# Shaping a minibinder for a DUF192 protein

A tryptophan sits on a loop of the target, a DUF192 domain-containing protein from an unclassified Parcubacteria group bacterium. Around it lie hydrophobic side chains, backbone groups available for hydrogen bonding, and a short polar helix.

Target sequence: MGIVFYFTVIRVDASYEALQRRLNEIAQFPESADATVIVGNALFFVAVAETRDEQLRGLSNIKNLPPNTGMLFPQEQAARYIFWMKDMKIPIDFIWMADNQVVHLNKSVQPPPPLDLIVPDVGADMVLELAAGSIAANGIATSSPVIITYNEQTD

Starting binder, 69 residues: AAQLNFDPLSPKKQEKVIEFLRELVKESRKTGDFSDKSAIRFLERLKKKFKNDPEAKKLLEQIIEVFEQ

The binder threads its N-terminal loop between the target's Q55 and W84, with three helices following it. All structures and binding outcomes here are predictions, untested by experiment. Each variant is compared with the parent sequence, the best design up to that point. Binder residues discussed are numbered 39 or lower, apart from position 67; all others belong to the target.

## 1. A1V/I18M

A1V/I18M is predicted to leave the binder's hold far looser. In the parent, A1 rests against the target's F83 and F94 and hydrogen-bonds through its backbone to L59 and E129, while I18 contacts R80, I82 and V119. The variant has no reliable binding geometry. Branched valine may crowd the N-terminal pocket, but methionine could also contribute.

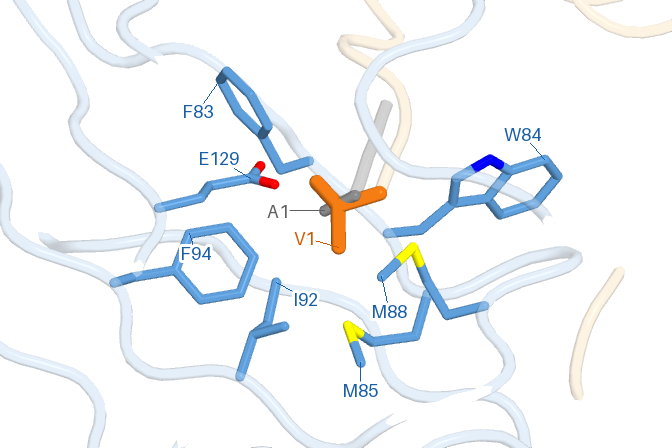
A1V near the target's F83, F94 and E129, with the old side chain gray, the new one orange and target residues blue. Dashes in these pictures mark polar contacts in a single prediction; the text counts only contacts that most of the models share.

## 2. P8V/L21R

P8V/L21R is expected to bind far more weakly than the parent. P8, in the loop, has no persistent target contact, whereas L21 in helix 1 lies against the target's W84 and L117. The model finds no dependable placement. Burying arginine's charge on this hydrophobic patch is a plausible cause, though losing proline may also loosen the loop.

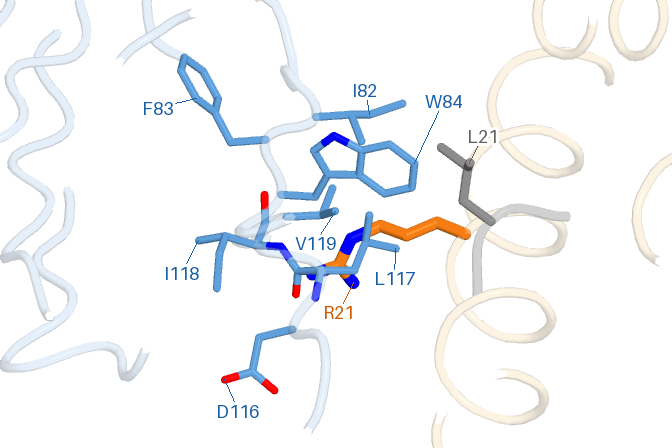
L21R overlaid on the parent pose, near the target's I82, W84 and L117.

## 3. L24N

The L24N variant is predicted to associate less readily. Neither side chain at this helix 1 position steadily touches the target, and small shifts elsewhere do not explain the result. Leucine may support the binder's own fold, whereas asparagine is polar and a poor helix former.

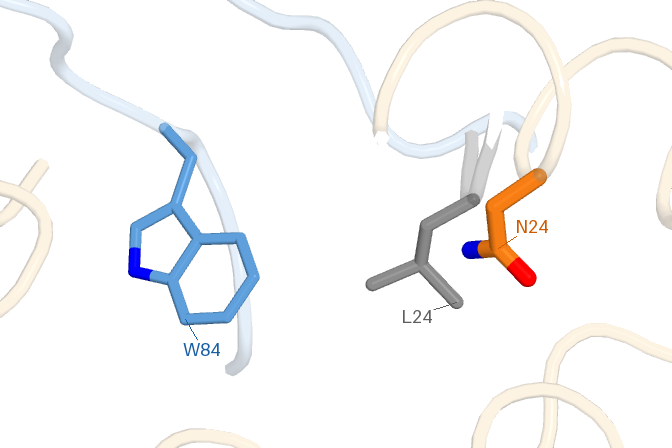
L24N beside the target's W84.

## 4. A1R/R29K

A1R/R29K loosens the modelled hold, and its placement is uncertain. Arginine may be too long for the pocket that A1 occupies by the target's F83 and F94. Lysine keeps the charge with which R29 pairs with the target's D116, but changes its reach. The two effects cannot be separated.

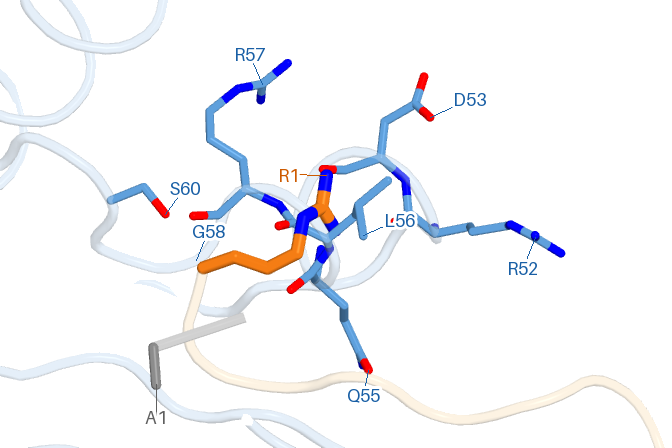
A1R overlaid on the parent pose, near the target's R52, Q55 and L56.

## 5. A2Q/Q3N

A2Q/Q3N is predicted to bind more tightly and becomes the parent sequence. Q2 keeps alanine's contact with the target's L56 and its backbone bond to W84, then adds packing on W84 and hydrogen bonds to S60 and W84. The shorter N3 retains the contacts with Q55, Q75 and F83 and adds another hydrogen bond to Q55. Amides both donate and accept hydrogen bonds, which probably suits this partly polar groove, although neither mutation is tested alone.

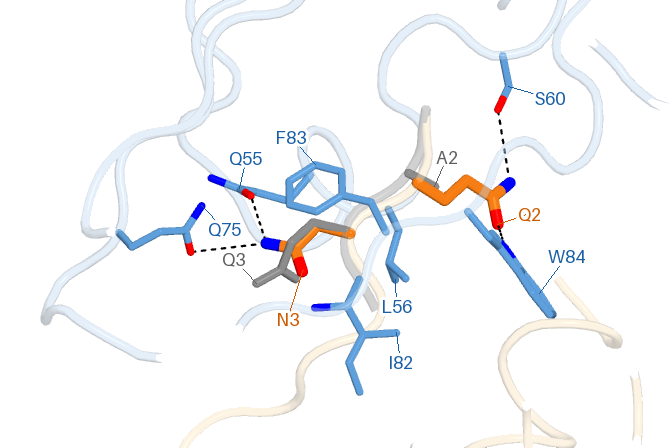
A2Q/Q3N among the target's Q55, L56, S60, Q75 and W84.

## 6. I18L/L24A

The I18L/L24A variant is expected to associate less readily. L18 still contacts the target's I82 but trades R80 for V119. L24 touches the target's W84 in this parent, and alanine falls short of it. Together with L24N, this suggests that position 24 needs hydrophobic bulk, though L18 may share the cost.

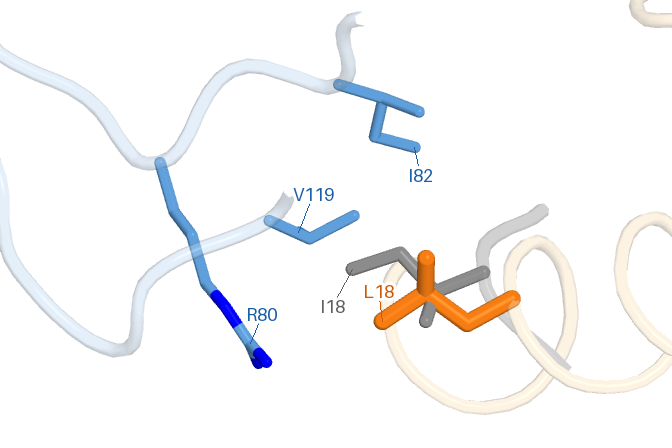
I18L near the target's R80, I82 and V119.

## 7. Q2E/L4N

Q2E/L4N leaves the predicted hold much looser, with no trustworthy pose. Glutamate has the shape of Q2 but is charged, and its side chain cannot donate hydrogen bonds. Asparagine removes the hydrophobic surface that L4 lays against the target's I82 and W84. Either could unseat the loop.

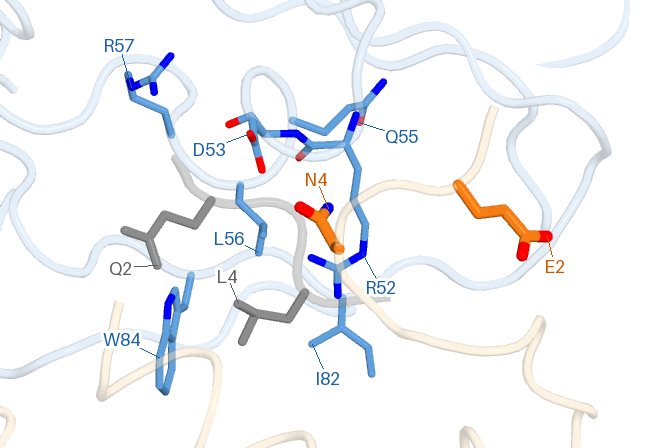
Q2E/L4N overlaid on the parent pose, near the target's L56, I82 and W84.

## 8. A1Y/F6E

A1Y/F6E is predicted to bind far more weakly, and the model cannot place it with confidence. Tyrosine puts a large ring where alanine fits against the target's F83 and F94. Glutamate removes the ring with which F6 packs on the target's R52. Crowding at position 1 would agree with the valine and arginine variants, but each carries a second mutation.

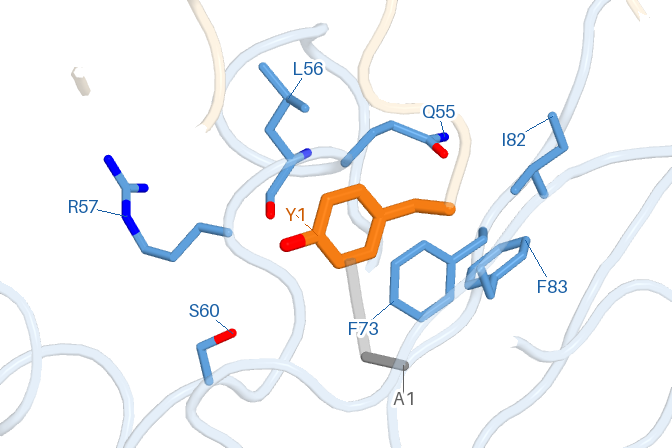
A1Y overlaid on the parent pose, near the target's Q55, F73 and F83.

## 9. L21E/D36E

The L21E/D36E variant is predicted to associate far less readily and has no well-defined pose. D36E lengthens the helix 2 side chain paired with the target's K86 but preserves its charge. L21E is the likelier cause, since it brings charge to the target's W84 and L117. Charges of both signs at position 21 now accompany large losses.

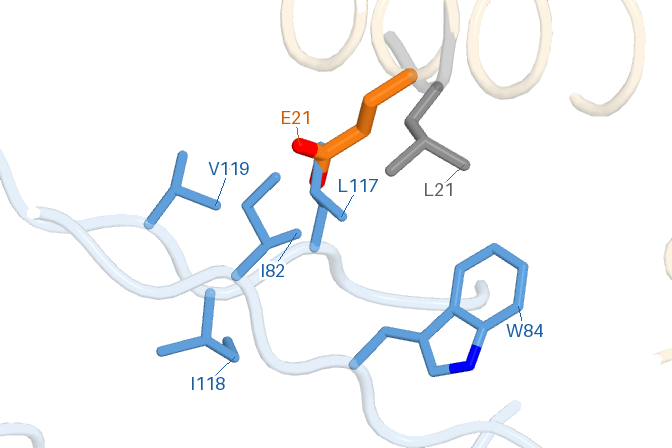
L21E overlaid on the parent pose, near the target's I82, W84 and L117.

## 10. V25I

V25I tightens the predicted hold and is carried forward. In helix 1, valine only grazes the target's L115 and L117, while isoleucine, one carbon larger, settles against both. It probably fills a small hydrophobic gap. Elsewhere, Q2 gains a hydrogen bond to the target's L56 backbone, F6 reaches T51, and F34 loses contact with L115.

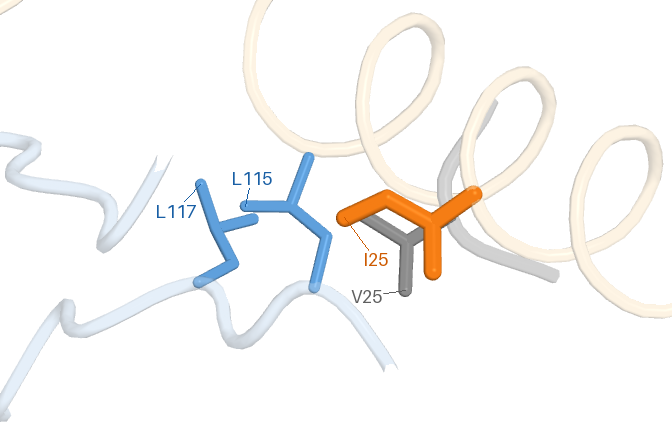
V25I beside the target's L115 and L117.

## 11. N5Q

N5Q is expected to bind more weakly. In this parent, N5 hydrogen-bonds to the backbone of the target's R80 and I82 and packs on Y81 and I82. The longer glutamine turns toward R52 and Q55 instead. F6 loses its contacts with T51 and R52, and Q2 its bond to L56, suggesting that the disturbance spreads along the loop.

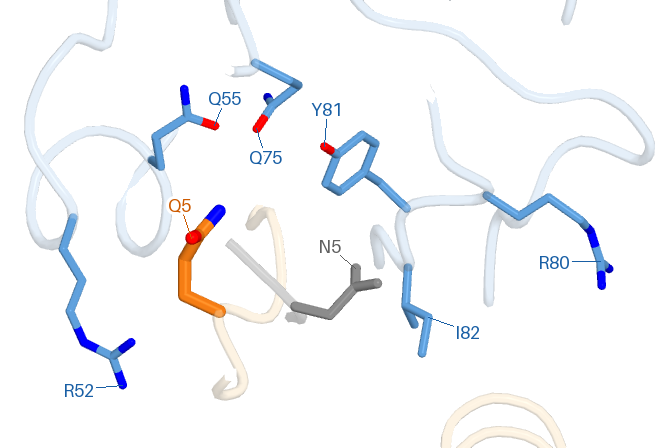
N5Q among the target's R52, Q55, R80 and I82.

## 12. N3H/N5W

The N3H/N5W variant is computed to associate less readily. H3 preserves the contacts of N3 and adds the target's Y81. W5, however, merely brushes Y81 and I82 and lacks both of asparagine's hydrogen bonds to the target backbone. Q2 also loses its bond to L56. The contacts point toward position 5 without isolating it.

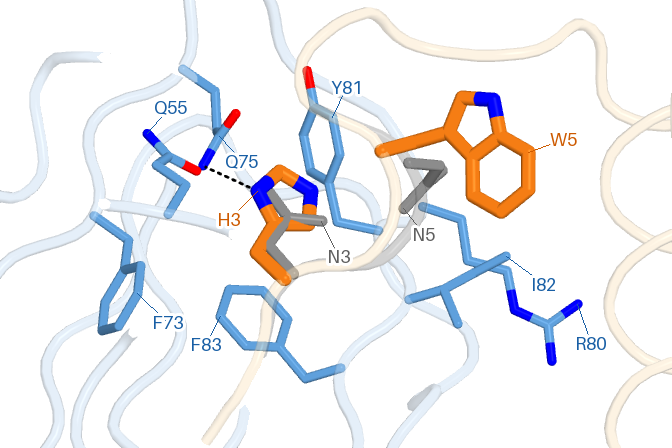
N3H/N5W near the target's Q55, Y81, I82 and F83.

## 13. N3Q/D36N

N3Q/D36N leaves the modelled hold looser. Restoring glutamine at position 3 reaches the target's F73 and Q75 but gives up a hydrogen bond to Q55. Neutral N36 reduces the salt bridge with the target's K86 to a hydrogen bond. Q2 and F6 lose contacts too, so the cost may lie in the loop, in helix 2, or in both.

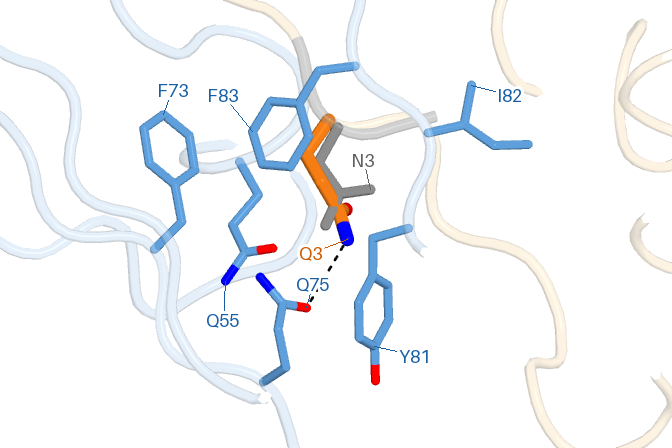
N3Q near the target's Q55, F73, Q75 and F83.

## 14. N5Y

N5Y is predicted to bind more weakly. Tyrosine packs on the target's R52, abandoning the hydrogen bonds to R80 and I82, and Q2 and F6 lose the same contacts as with N5Q. In this parent, a short amide appears to secure the loop better than a longer or aromatic side chain.

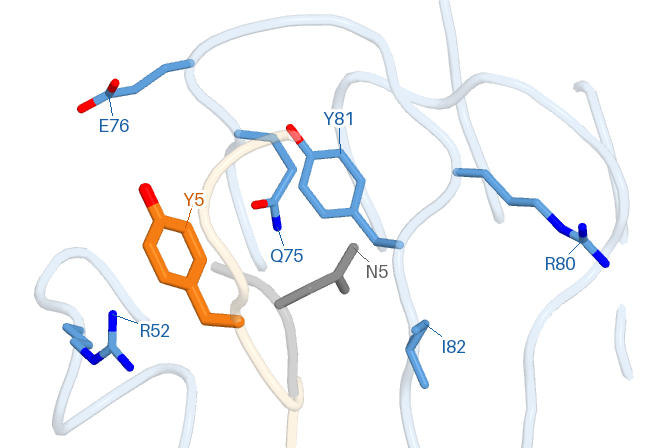
N5Y near the target's R52, R80, Y81 and I82.

## 15. I18S

The I18S variant is predicted to associate less readily. Isoleucine packs on the target's I82 and V119, which small, polar serine scarcely reaches. R22 and L24 gain contacts, but Q14 loses its hydrogen bond to the target's R80 backbone. Helix 1 probably needs hydrophobic volume here.

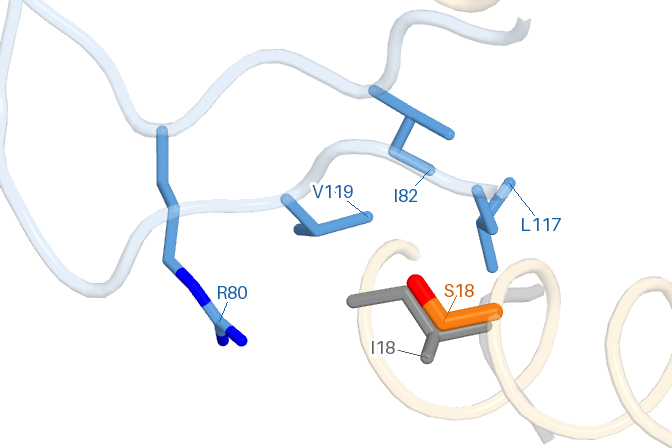
I18S near the target's I82, L117 and V119.

## 16. A1G/R29E

A1G/R29E tightens the predicted hold and becomes the parent sequence. Glycine gives up packing on the target's F83 and F94, keeps the backbone bond to E129, and recovers one to L59. E29 still contacts the target's P114 but exchanges the salt bridge with D116 for a hydrogen bond to the L115 backbone. Nearby, I25 reaches W84 as L21 leaves it. The gain belongs to the pair, but it suggests that position 1 works through its backbone and that the D116 salt bridge is dispensable.

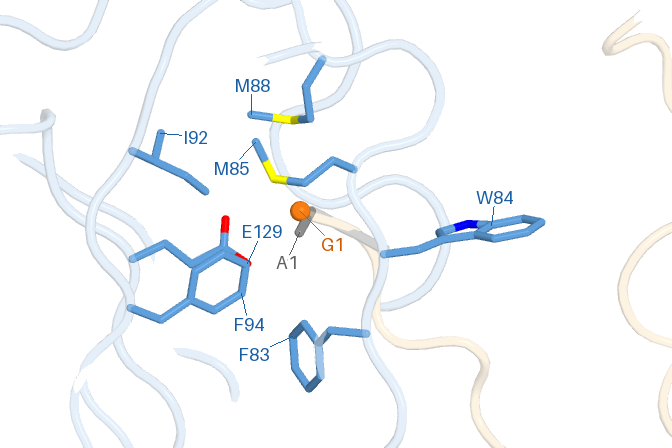
A1G near the target's F83, F94 and E129.

## 17. Q14V/A39F

Q14V/A39F is expected to bind more tightly, and both mutations are kept. V14 replaces a hydrogen bond to the target's R80 backbone with packing on that residue. In helix 2, A39 makes no steady contact, whereas F39 reaches the target's W84 and K86. L4 and I18 lose contact with I82, V17 gains it, and D36 loses its salt bridge with K86. The added hydrophobic contact plausibly outweighs these losses, though each mutation's share is unknown.

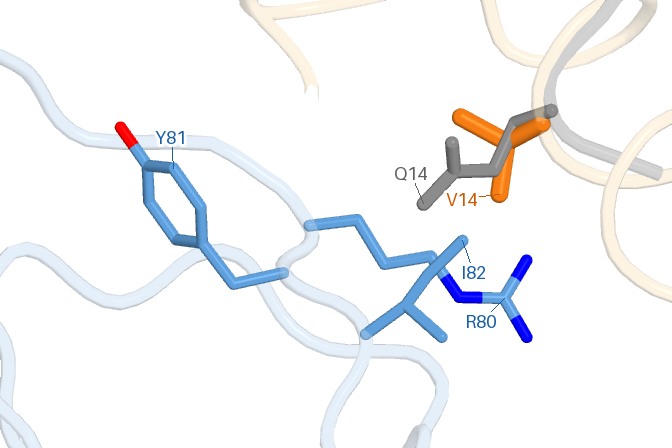
Q14V beside the target's R80, Y81 and I82.

## 18. N5Q

The N5Q variant is predicted to associate about as readily as the current parent, which is retained. N5 now faces the target's R52. Glutamine keeps the packing and a backbone hydrogen bond there and adds contacts with Q55 and L56. Unlike in variant 11, it has no bonds to R80 and I82 to forfeit, which may explain why the same mutation is now tolerated.

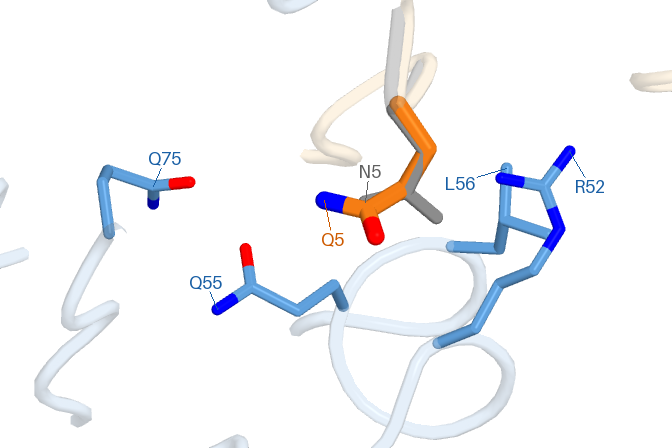
N5Q near the target's R52, Q55 and L56.

## 19. E15F/F67L

E15F/F67L leaves the computed hold looser. E15 in helix 1 forms a salt bridge with the target's R80, while F15 finds no lasting partner. In helix 3, L67 still touches the target's W84 but lacks an aromatic ring. N5 also swings from R52 toward R80 and Y81. The lost salt bridge is a plausible cause, but the smaller leucine may contribute.

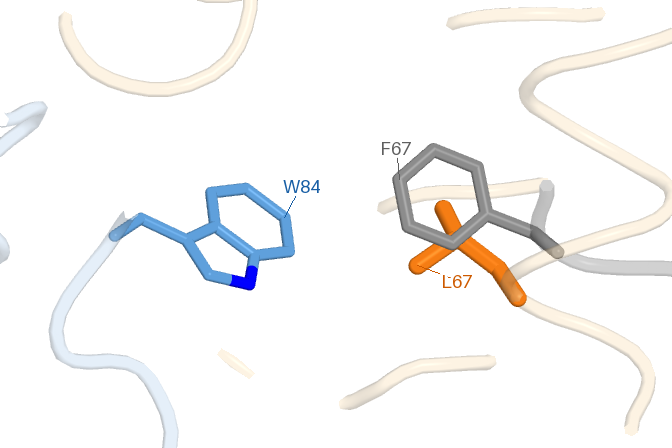
F67L beside the target's W84.

## What this target wants from a binder

The best design is variant 17, which carries A1G/A2Q/Q3N/Q14V/V25I/R29E/A39F. It has a confidently modelled interface and is predicted to bind far better than the starting binder.

Final sequence: GQNLNFDPLSPKKVEKVIEFLRELIKESEKTGDFSDKSFIRFLERLKKKFKNDPEAKKLLEQIIEVFEQ

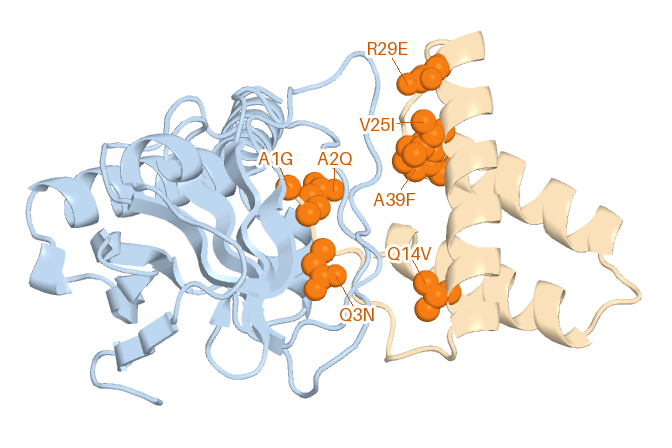
The whole final complex, with the target pale blue, the binder pale orange and side chains that differ from the start as orange spheres.

The predictions favor an N-terminal loop whose first four residues pair, backbone to backbone, with the target's L59, W84, Q55 and I82. They favor a very small residue at position 1, neutral amides at 2 and 3, and leucine at 4. Asparagine is the safest choice at 5, with glutamine tolerated in one background.

They also favor hydrophobic cover for the target's W84, supplied by L4, I25, F39 and F67. Along helix 1, V14 meets the target's R80, while I18, L21 and I25 line the patch formed by I82, L115, L117 and V119. L24 is worth keeping despite its intermittent contact. At the edges, glutamates at 15 and 29 meet the target's R80 and the L115 backbone.

The predictions disfavor bulk at position 1, aromatic rings at 5, charge at 21, and small or polar residues at 18 and 24. Several of these inferences rest on paired mutations and are less certain than those from single changes.